The target is a DUF5615 domain-containing protein.

Target sequence: MKALFVADERVDFRIVKALRLYGAEVFAICEEQPSINDQEVLHIAVSKNAVLITEDKDFGELVFRLRLPHKGVILGRMKDVNFKIENVAAAIYQNFELLHNRFSVINERRLRIKE

Starting binder sequence: MSPLARRLLRRIERAVYRAKRLDDEDALIDALAAFMHLTGIVNDGSLGERERRRRLESLRSDVTELEAAIDEIRAAQEAATGLGGANQ

This is the structural model for those sequences.
């Protein structure tokens, strides 16, 4: 299955660039449709059968409250300014099939996929 | 939705609201992750009934751990508030 992601506007664009270098297709909201709301972002991800990358924890609450469909979400929690973008992007890319249809949390040091 | 999935949904919903009341970001994220995992299992048309049940049973164990973690967070907050909390 080809790795396809939608990156929310607040995602560090270096992650987007690194994923693309690995060969993933990334639809970046900041490039295509800036300032759209979270529900619209999720709709785009679902319509593309893509995993959503976001740093906004309110995304999970929105999905929960409105019972919205999803194809997987990665919540980024990279708060340390000294992080290795390439390692984060590699973990996301290499585990795409495991991330699909799941909610995962990633920080600058590891990817946690809840099983 | 199966009876097991419905029971897990109710437990997860309670966990989300408990985490919100505690204003604990990590607990809320974990509870929301359980919700999205449940819907991912339920809505994955590629899963056979045996595999879906296996995943639901694994999720049940995770939800039990989540509930216990929320209990511990609540107790720790009550202790911290009683020892030095400033509710101002």
């Amino acid at each position: 299955m080809k790795a396809l992601f939608v990156a929310d506007e607040r995602v560090d664009f270096r992650i987007v660039k690194a994923l693309r270098l690995y060969g993933a297709e990334v639809f970046a909201i900041c490039e295509e449709q800036p300032s759209i709301n979270d529900q619209e972002v999720l709709h785009i991800a679902v319509s593309k059968n893509a995993v959503l990358i976001t740093e906004d924890k309110d995304f999970g609450e929105l999905v929960f409250r409105l019972r919205l469909p999803h194809k997987g979400v990665i919540l980024g929690r990279m708060k340390d300014v000294n992080f290795k973008i390439e390692n984060v992007a590699a973990a996301i890319y290499q585990n795409f099939e495991l991330l699909h249809n799941r909610f995962s949390v990633i920080n600058e040091r590891r990817l946690r996929i809840k099983e | 939705m199966s009876p097991l999935a419905r029971r897990l949904l109710r437990r997860i919903e309670r966990a989300v609201y408990r985490a919100k009341r505690l204003d604990d970001e990590d607990a809320l994220i974990d509870a929301l992750a359980a919700f999205m995992h449940l819907t991912g299992i339920v809505n994955d048309g590629s899963l056979g009934e045996r595999e879906r049940r296996r995943r639901l049973e694994s999720l049940r164990s995770d939800v039990t751990e989540l509930e216990a973690a929320i209990d511990e967070i609540r107790a720790a907050q009550e202790a911290a508030t009683g020892l030095g909390g400033a509710n101002q």

Every structure here, and the effect of every mutation, is a computed prediction rather than a measurement.

Design 1 mutates the binder from A to V at position 33 and from R to K at position 55. A33, in helix 2, rests against target F103, while R55, in helix 3, lies near the like-charged target R102. After these mutations, the predicted affinity is far lower, and the starting sequence remains the working design. No reliable binding arrangement emerges, so the contacts cannot show which mutation is responsible.

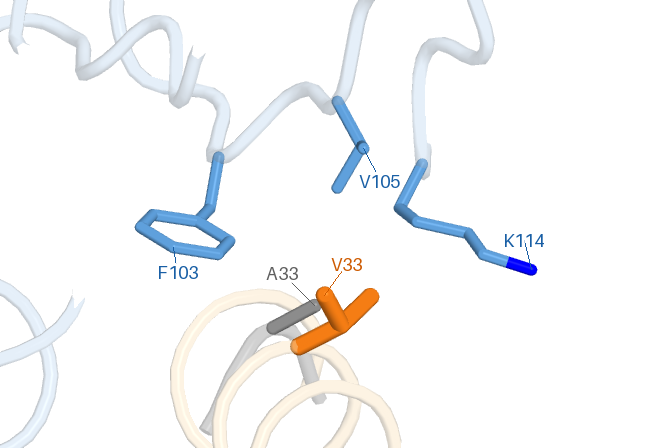
A to V at binder position 33, with the old side chain gray, the new one orange and target F103, V105 and K114 blue. These views use one predicted model apiece and draw its polar contacts as dashes; only those that persist from model to model count as bonds in the text.

Design 2 changes H to N at position 37 in helix 2, where the histidine touches target E115. Predicted binding is greatly improved, and this becomes the working design. N37 hydrogen bonds to the backbone of target F103 and K114 and lies against K114 and E115. Its compact amide can both donate and accept hydrogen bonds, which probably suits this exposed backbone better than the bulkier ring does.

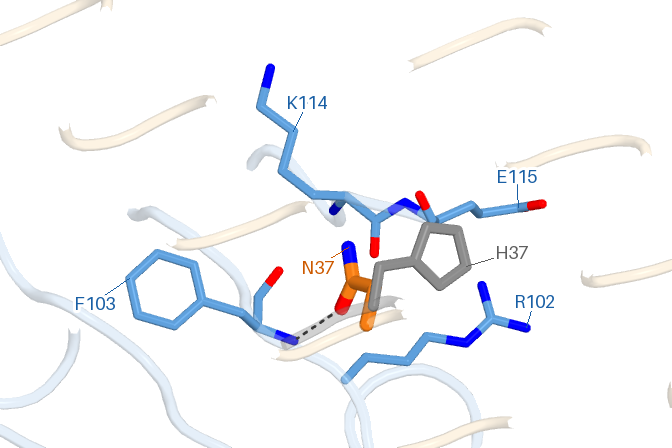
H to N at binder position 37, with target R102, F103, K114 and E115.

Design 3 changes L to G at position 32 and M to A at position 36, both in helix 2. L32 covers G60, E61 and F64 on a target helix. M36 contacts target V63, H70, V73 and F103, and its backbone hydrogen bonds to H70. The pair renders the binder far less potent in the prediction. The binder sits differently, with G32 only grazing target F64 and A36 now against it. Lost hydrophobic contact is a plausible cause, though the two effects cannot be separated.

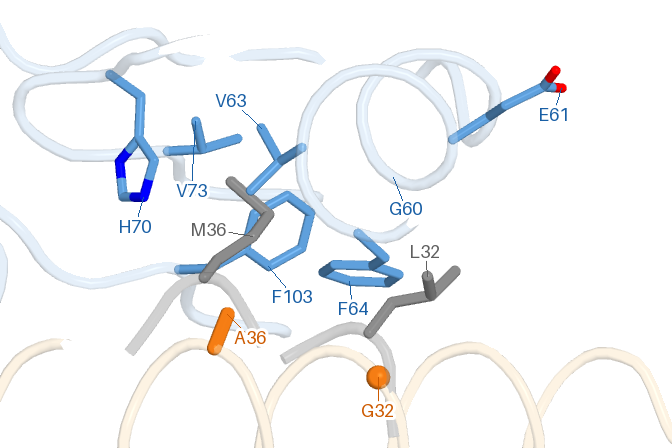
L to G at binder position 32 and M to A at 36, with target G60, E61, V63, F64, H70, V73 and F103.

Design 4 changes L to Q at position 32 and T to Y at position 39. L32 lies over target G60, E61 and F64, and T39, further along helix 2, hydrogen bonds to target H70. After these mutations, the computed affinity is far lower. Q32 keeps only target F64, Y39 meets target R67, and the binder shifts so that its E13 and V16 leave F64. A polar amide may suit this patch poorly, or the large tyrosine may displace the helix.

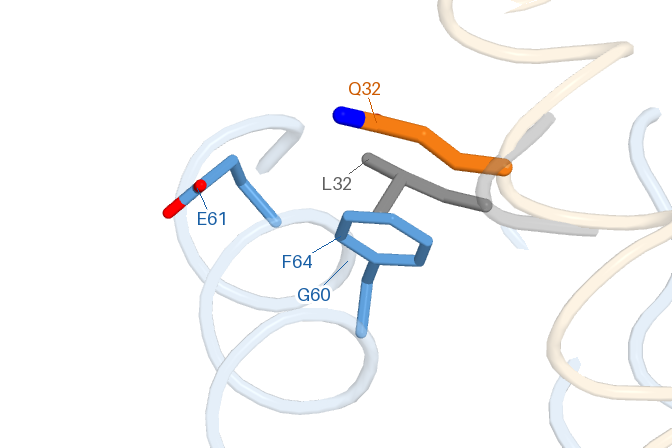
L to Q at binder position 32, with target G60, E61 and F64.

Design 5 changes N to M at position 37, replacing the residue that bonds to the backbone of target F103 and K114. Modelled binding is greatly weakened relative to the working design. The binder can no longer be placed with confidence. Methionine is longer and lacks the amide, so it probably leaves those backbone groups without a partner.

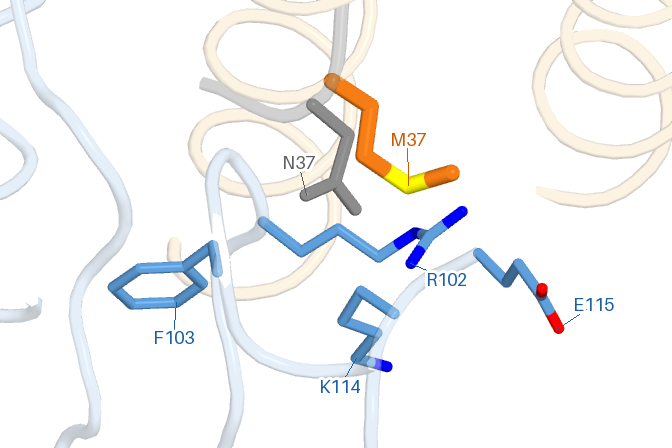
N to M at binder position 37, with target R102, F103, K114 and E115.

Design 6 changes D to L at position 44, in a binder loop, where the aspartate touches and hydrogen bonds to target N101. This is predicted to make the binder less potent. L44 makes only glancing contact with N101. A hydrocarbon side chain cannot accept a hydrogen bond, which likely accounts for the loss.

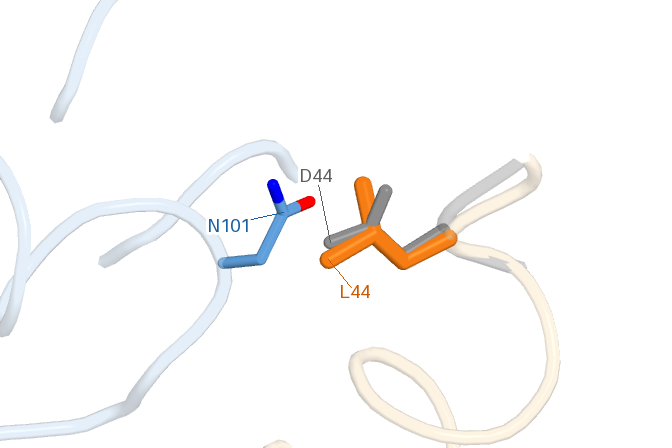
D to L at binder position 44, with target N101.

Design 7 changes E to S at position 25 and D to E at position 62. E25, in helix 2, lies along target K57 and forms a salt bridge with target R77, while D62, in helix 3, just brushes target E115. After these mutations, the expected affinity is lower. E62 now reaches E115 and hydrogen bonds to its backbone, but S25 has no consistent partner. The lost salt bridge may outweigh the new bond, although neither mutation is tested alone.

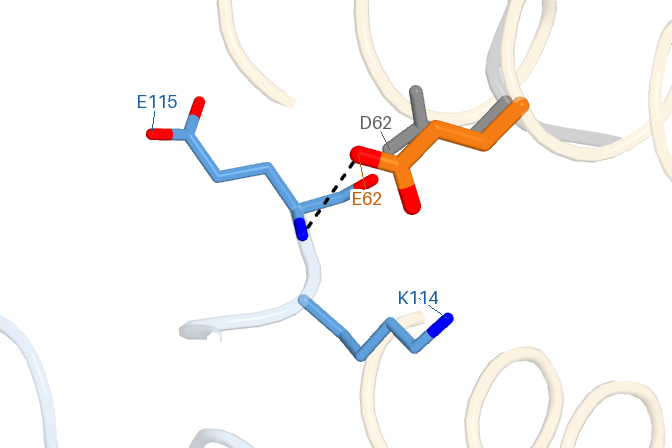
D to E at binder position 62, with target K114 and E115.

Design 8 changes M to V at position 36 and L to R at position 59. M36 sits among target V63, H70, V73 and F103, and L59, in helix 3, touches target E115. Predicted binding is much weaker than that of the working design. R59 gains a salt bridge with E115, while V36 loses both the V73 contact and the backbone hydrogen bond to H70. Valine branches close to the backbone and may hold the helix away, but the arginine could also contribute.

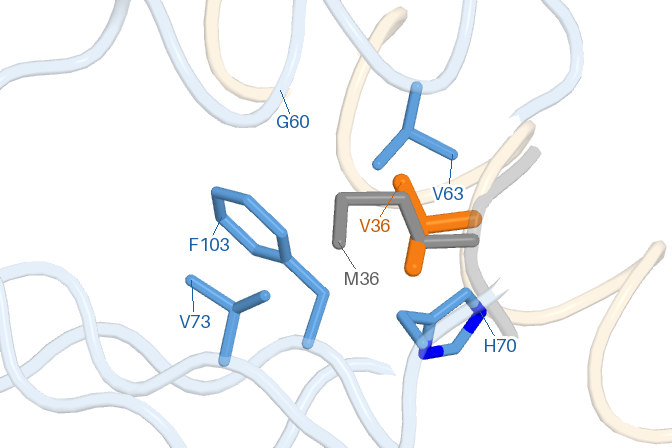
M to V at binder position 36, with target G60, V63, H70, V73 and F103.

Design 9 changes E to D at position 25, where the glutamate touches target K57 and pairs with target R77. The mutation renders the binder less potent in the prediction. D25 forms a salt bridge with K57 but no longer with R77. Since the charge is conserved, the likely issue is reach, aspartate being one methylene shorter.

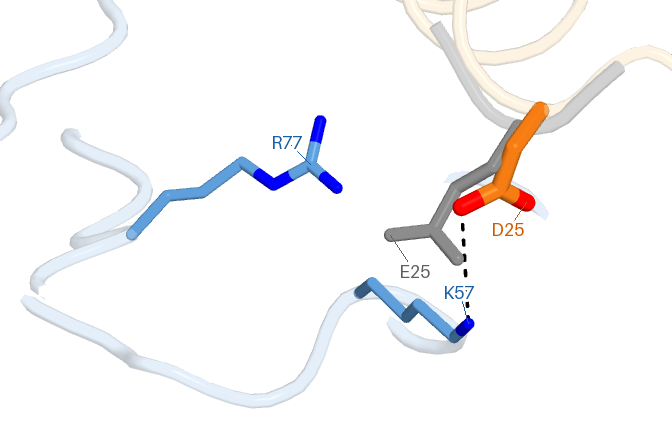
E to D at binder position 25, with target K57 and R77.

Design 10 changes L to F at position 32 and M to G at position 36. L32 contacts target G60, E61 and F64, and M36 contacts target V63, H70, V73 and F103. After these mutations, the predicted affinity is far higher, and both join N37 in the working design.

F32 covers the same residues as the leucine, and G36 gives up the side chain contacts while keeping the backbone hydrogen bond to target H70. Binder E25 gains a salt bridge with target K57 and binder I29 reaches target V105. Meanwhile, binder K20 loses its salt bridge with target E61, and binder A33 and N37 let go of target K114. The ring may fit better, or glycine may let the helix settle closer; this design alone cannot distinguish the two.

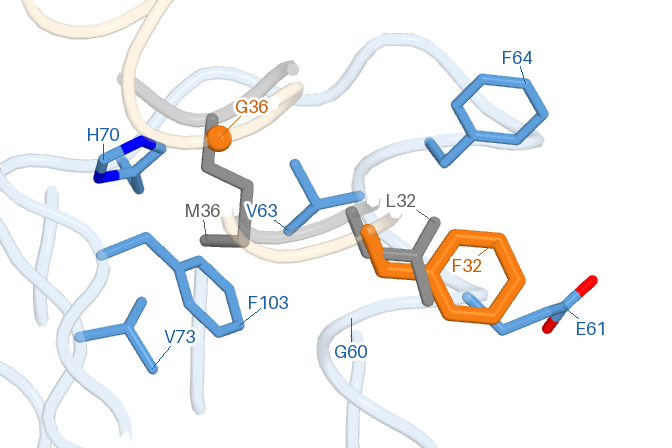
L to F at binder position 32 and M to G at 36, with target G60, E61, V63, F64, H70, V73 and F103.

Design 11 changes G to P at position 85, toward the end of helix 3, where the glycine has no lasting contact with the target. Computed binding is essentially unchanged, and the mutation is not kept. P85 also stays clear of the target. Proline disrupts helices, but so near the terminus it probably disturbs little.

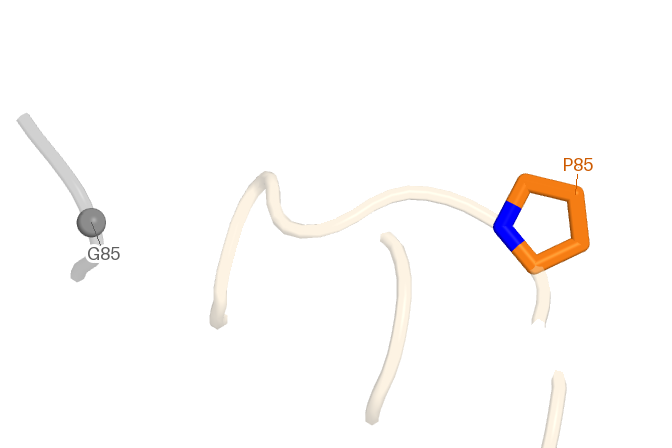
G to P at binder position 85, with the old binder overlaid on the new pose and no target residue near enough to draw.

Design 12 changes E to D at position 25, now in a background where the glutamate forms salt bridges with both target K57 and R77. This is predicted to make the binder far less potent. D25 keeps both bridges and touches target L75 and R77, but the binder adopts a different placement. The shorter side chain may reach its partners only at the expense of the fit elsewhere.

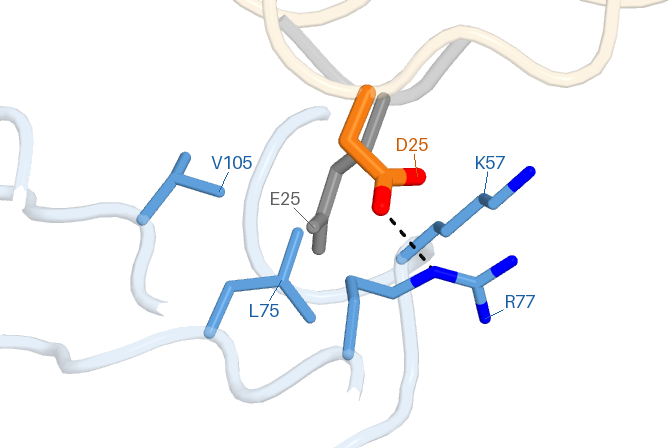
E to D at binder position 25, with target K57, L75, R77 and V105 and the old binder overlaid on the new pose.

Design 13 changes E to Y at position 25 and I to A at position 29. E25 pairs with target K57 and R77, and I29, one helical turn along, contacts both of these and target V105. After these mutations, the modelled affinity is far lower. There is no dependable complex to inspect. Removing a charge and a neighbouring hydrophobic contact may loosen this end of helix 2.

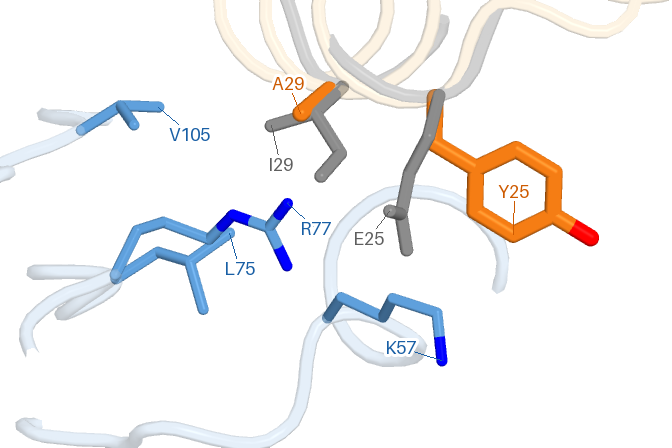
E to Y at binder position 25 and I to A at 29, overlaid on the earlier pose, with target K57, L75, R77 and V105.

Design 14 changes S to D at position 61, a helix 3 site with no regular partner on the target. Predicted binding is about level with the working design, which keeps its serine. D61 finds no partner either, so the added charge presumably lies too far from the interface to matter.

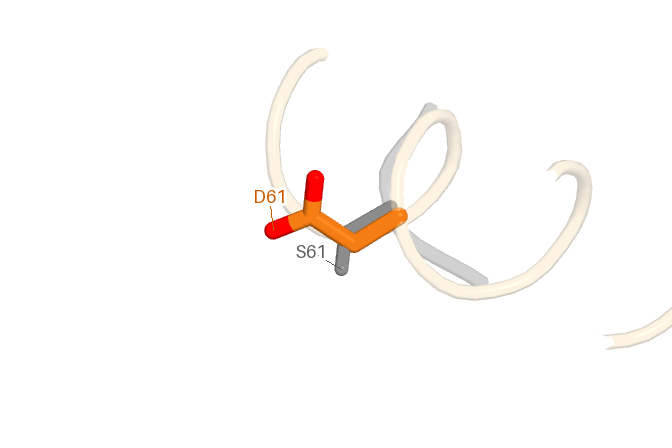
S to D at binder position 61, with no target residue near enough to draw.

Design 15 changes F to I at position 32, where the ring covers target G60, E61 and F64. The mutation is expected to leave the binder less potent. I32 keeps G60 and E61 but misses F64. Binder E25 and D26 lose their salt bridges to target K57 and R77 respectively, and binder I29 parts from K57. Isoleucine is hydrophobic, but its branching near the backbone seems the wrong shape to span this patch.

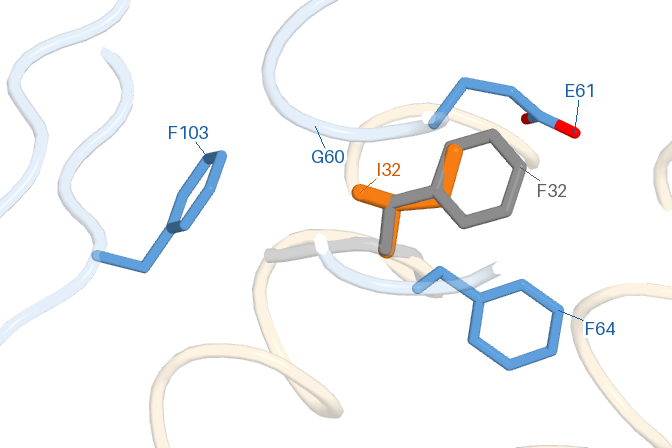
F to I at binder position 32, with target G60, E61, F64 and F103.

Design 16 changes F to L at position 32, restoring the original residue opposite target G60, E61 and F64. After this mutation, the predicted affinity is about the same, and the working design keeps F32. L32 touches the same residues. Binder K20 regains its salt bridge with target E61, while those from binder E25 to target K57 and from binder D26 to target R77 disappear. This sequence differs from design 2 only by M to G at position 36, so the glycine appears to supply most of the gain in design 10.

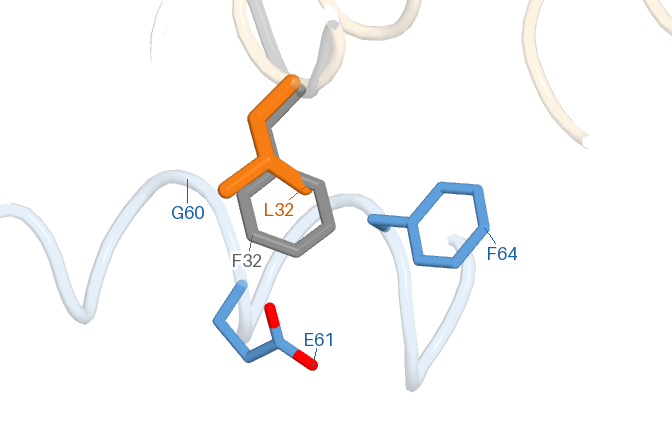
F to L at binder position 32, with target G60, E61 and F64.

Design 17 changes E to W at position 13 and F to G at position 32. E13, in helix 1, touches target F64 and forms a salt bridge with target R67, while F32 lies on target G60, E61 and F64. Computed binding is greatly weakened relative to the working design. No trustworthy placement is found. Both mutations alter partners of F64, which may explain the loss, but their shares are unknown.

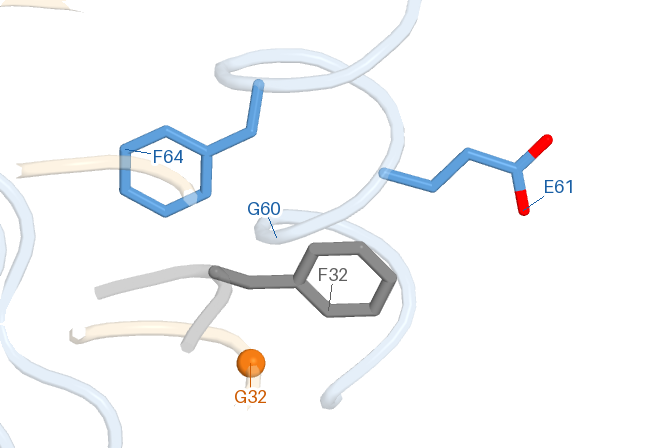
F to G at binder position 32, with target G60, E61 and F64.

Design 18 changes N to M at position 37, where the asparagine now rests against target F103 and hydrogen bonds to its backbone. The mutation renders the binder far less potent in the prediction. As in design 5, the binding arrangement becomes uncertain. The same result in two backgrounds supports the inference that this site needs a compact polar group.

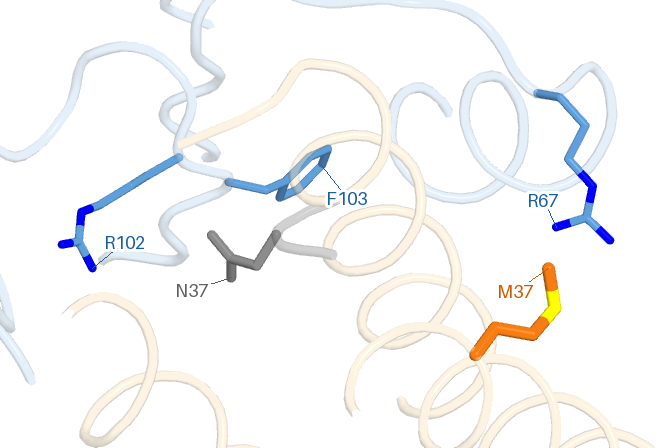
N to M at binder position 37, overlaid on the earlier pose, with target R67, R102 and F103.

Design 19 changes Y to R at position 17 and F to G at position 32. Y17, in helix 1, has no persistent target contact in the working design, whereas F32 covers target G60, E61 and F64. After these mutations, the expected affinity is far lower. R17 also lacks a partner, and G32 only skims G60 and E61. The missing ring is the likelier cause, though an effect of the arginine cannot be excluded.

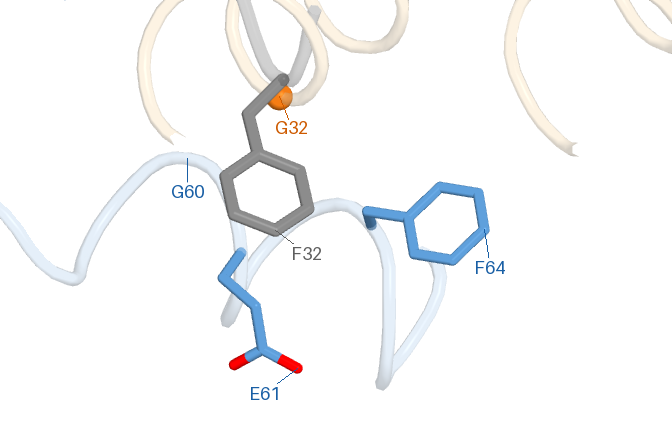
F to G at binder position 32, with target G60, E61 and F64.

The best overall is design 10, which carries L to F at position 32, M to G at position 36 and H to N at position 37. It is predicted to bind far better than the starting binder, and its interface is modelled with confidence.

Final binder sequence: MSPLARRLLRRIERAVYRAKRLDDEDALIDAFAAFGNLTGIVNDGSLGERERRRRLESLRSDVTELEAAIDEIRAAQEAATGLGGANQ

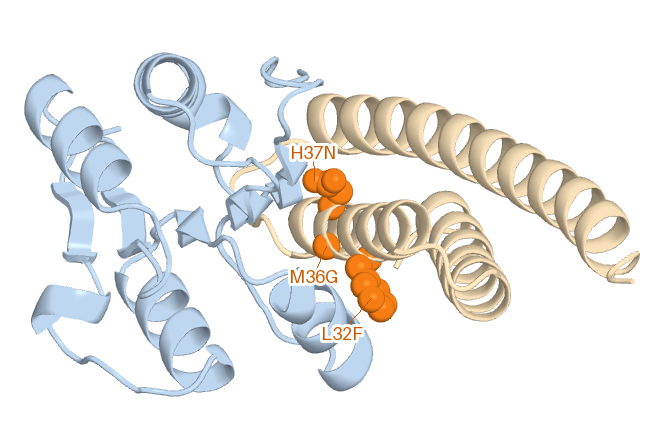
The whole final complex, with the target pale blue, the binder pale orange and the side chains that differ from the start as orange spheres.

Against this target, the predictions favor an interface carried mainly by binder helix 2. Position 32 does best with a hydrophobic side chain that spans target G60, E61 and F64, and phenylalanine and leucine serve about equally. Position 36 favors glycine, which keeps the backbone hydrogen bond to target H70 without any bulk. Position 37 favors asparagine, whose amide meets the backbone of target F103. Further out, the predictions prefer glutamate at position 25, long enough to pair with target K57 and R77, and aspartate at position 44 for its hydrogen bond to target N101.

The predictions argue against methionine at binder position 37, leucine at 44, isoleucine at 32 and a shorter acid at 25. Glycine or glutamine at 32 and valine at 36 also look unfavorable, although each appears only alongside another mutation. Away from the interface, the mutations tried at positions 61 and 85 make little predicted difference.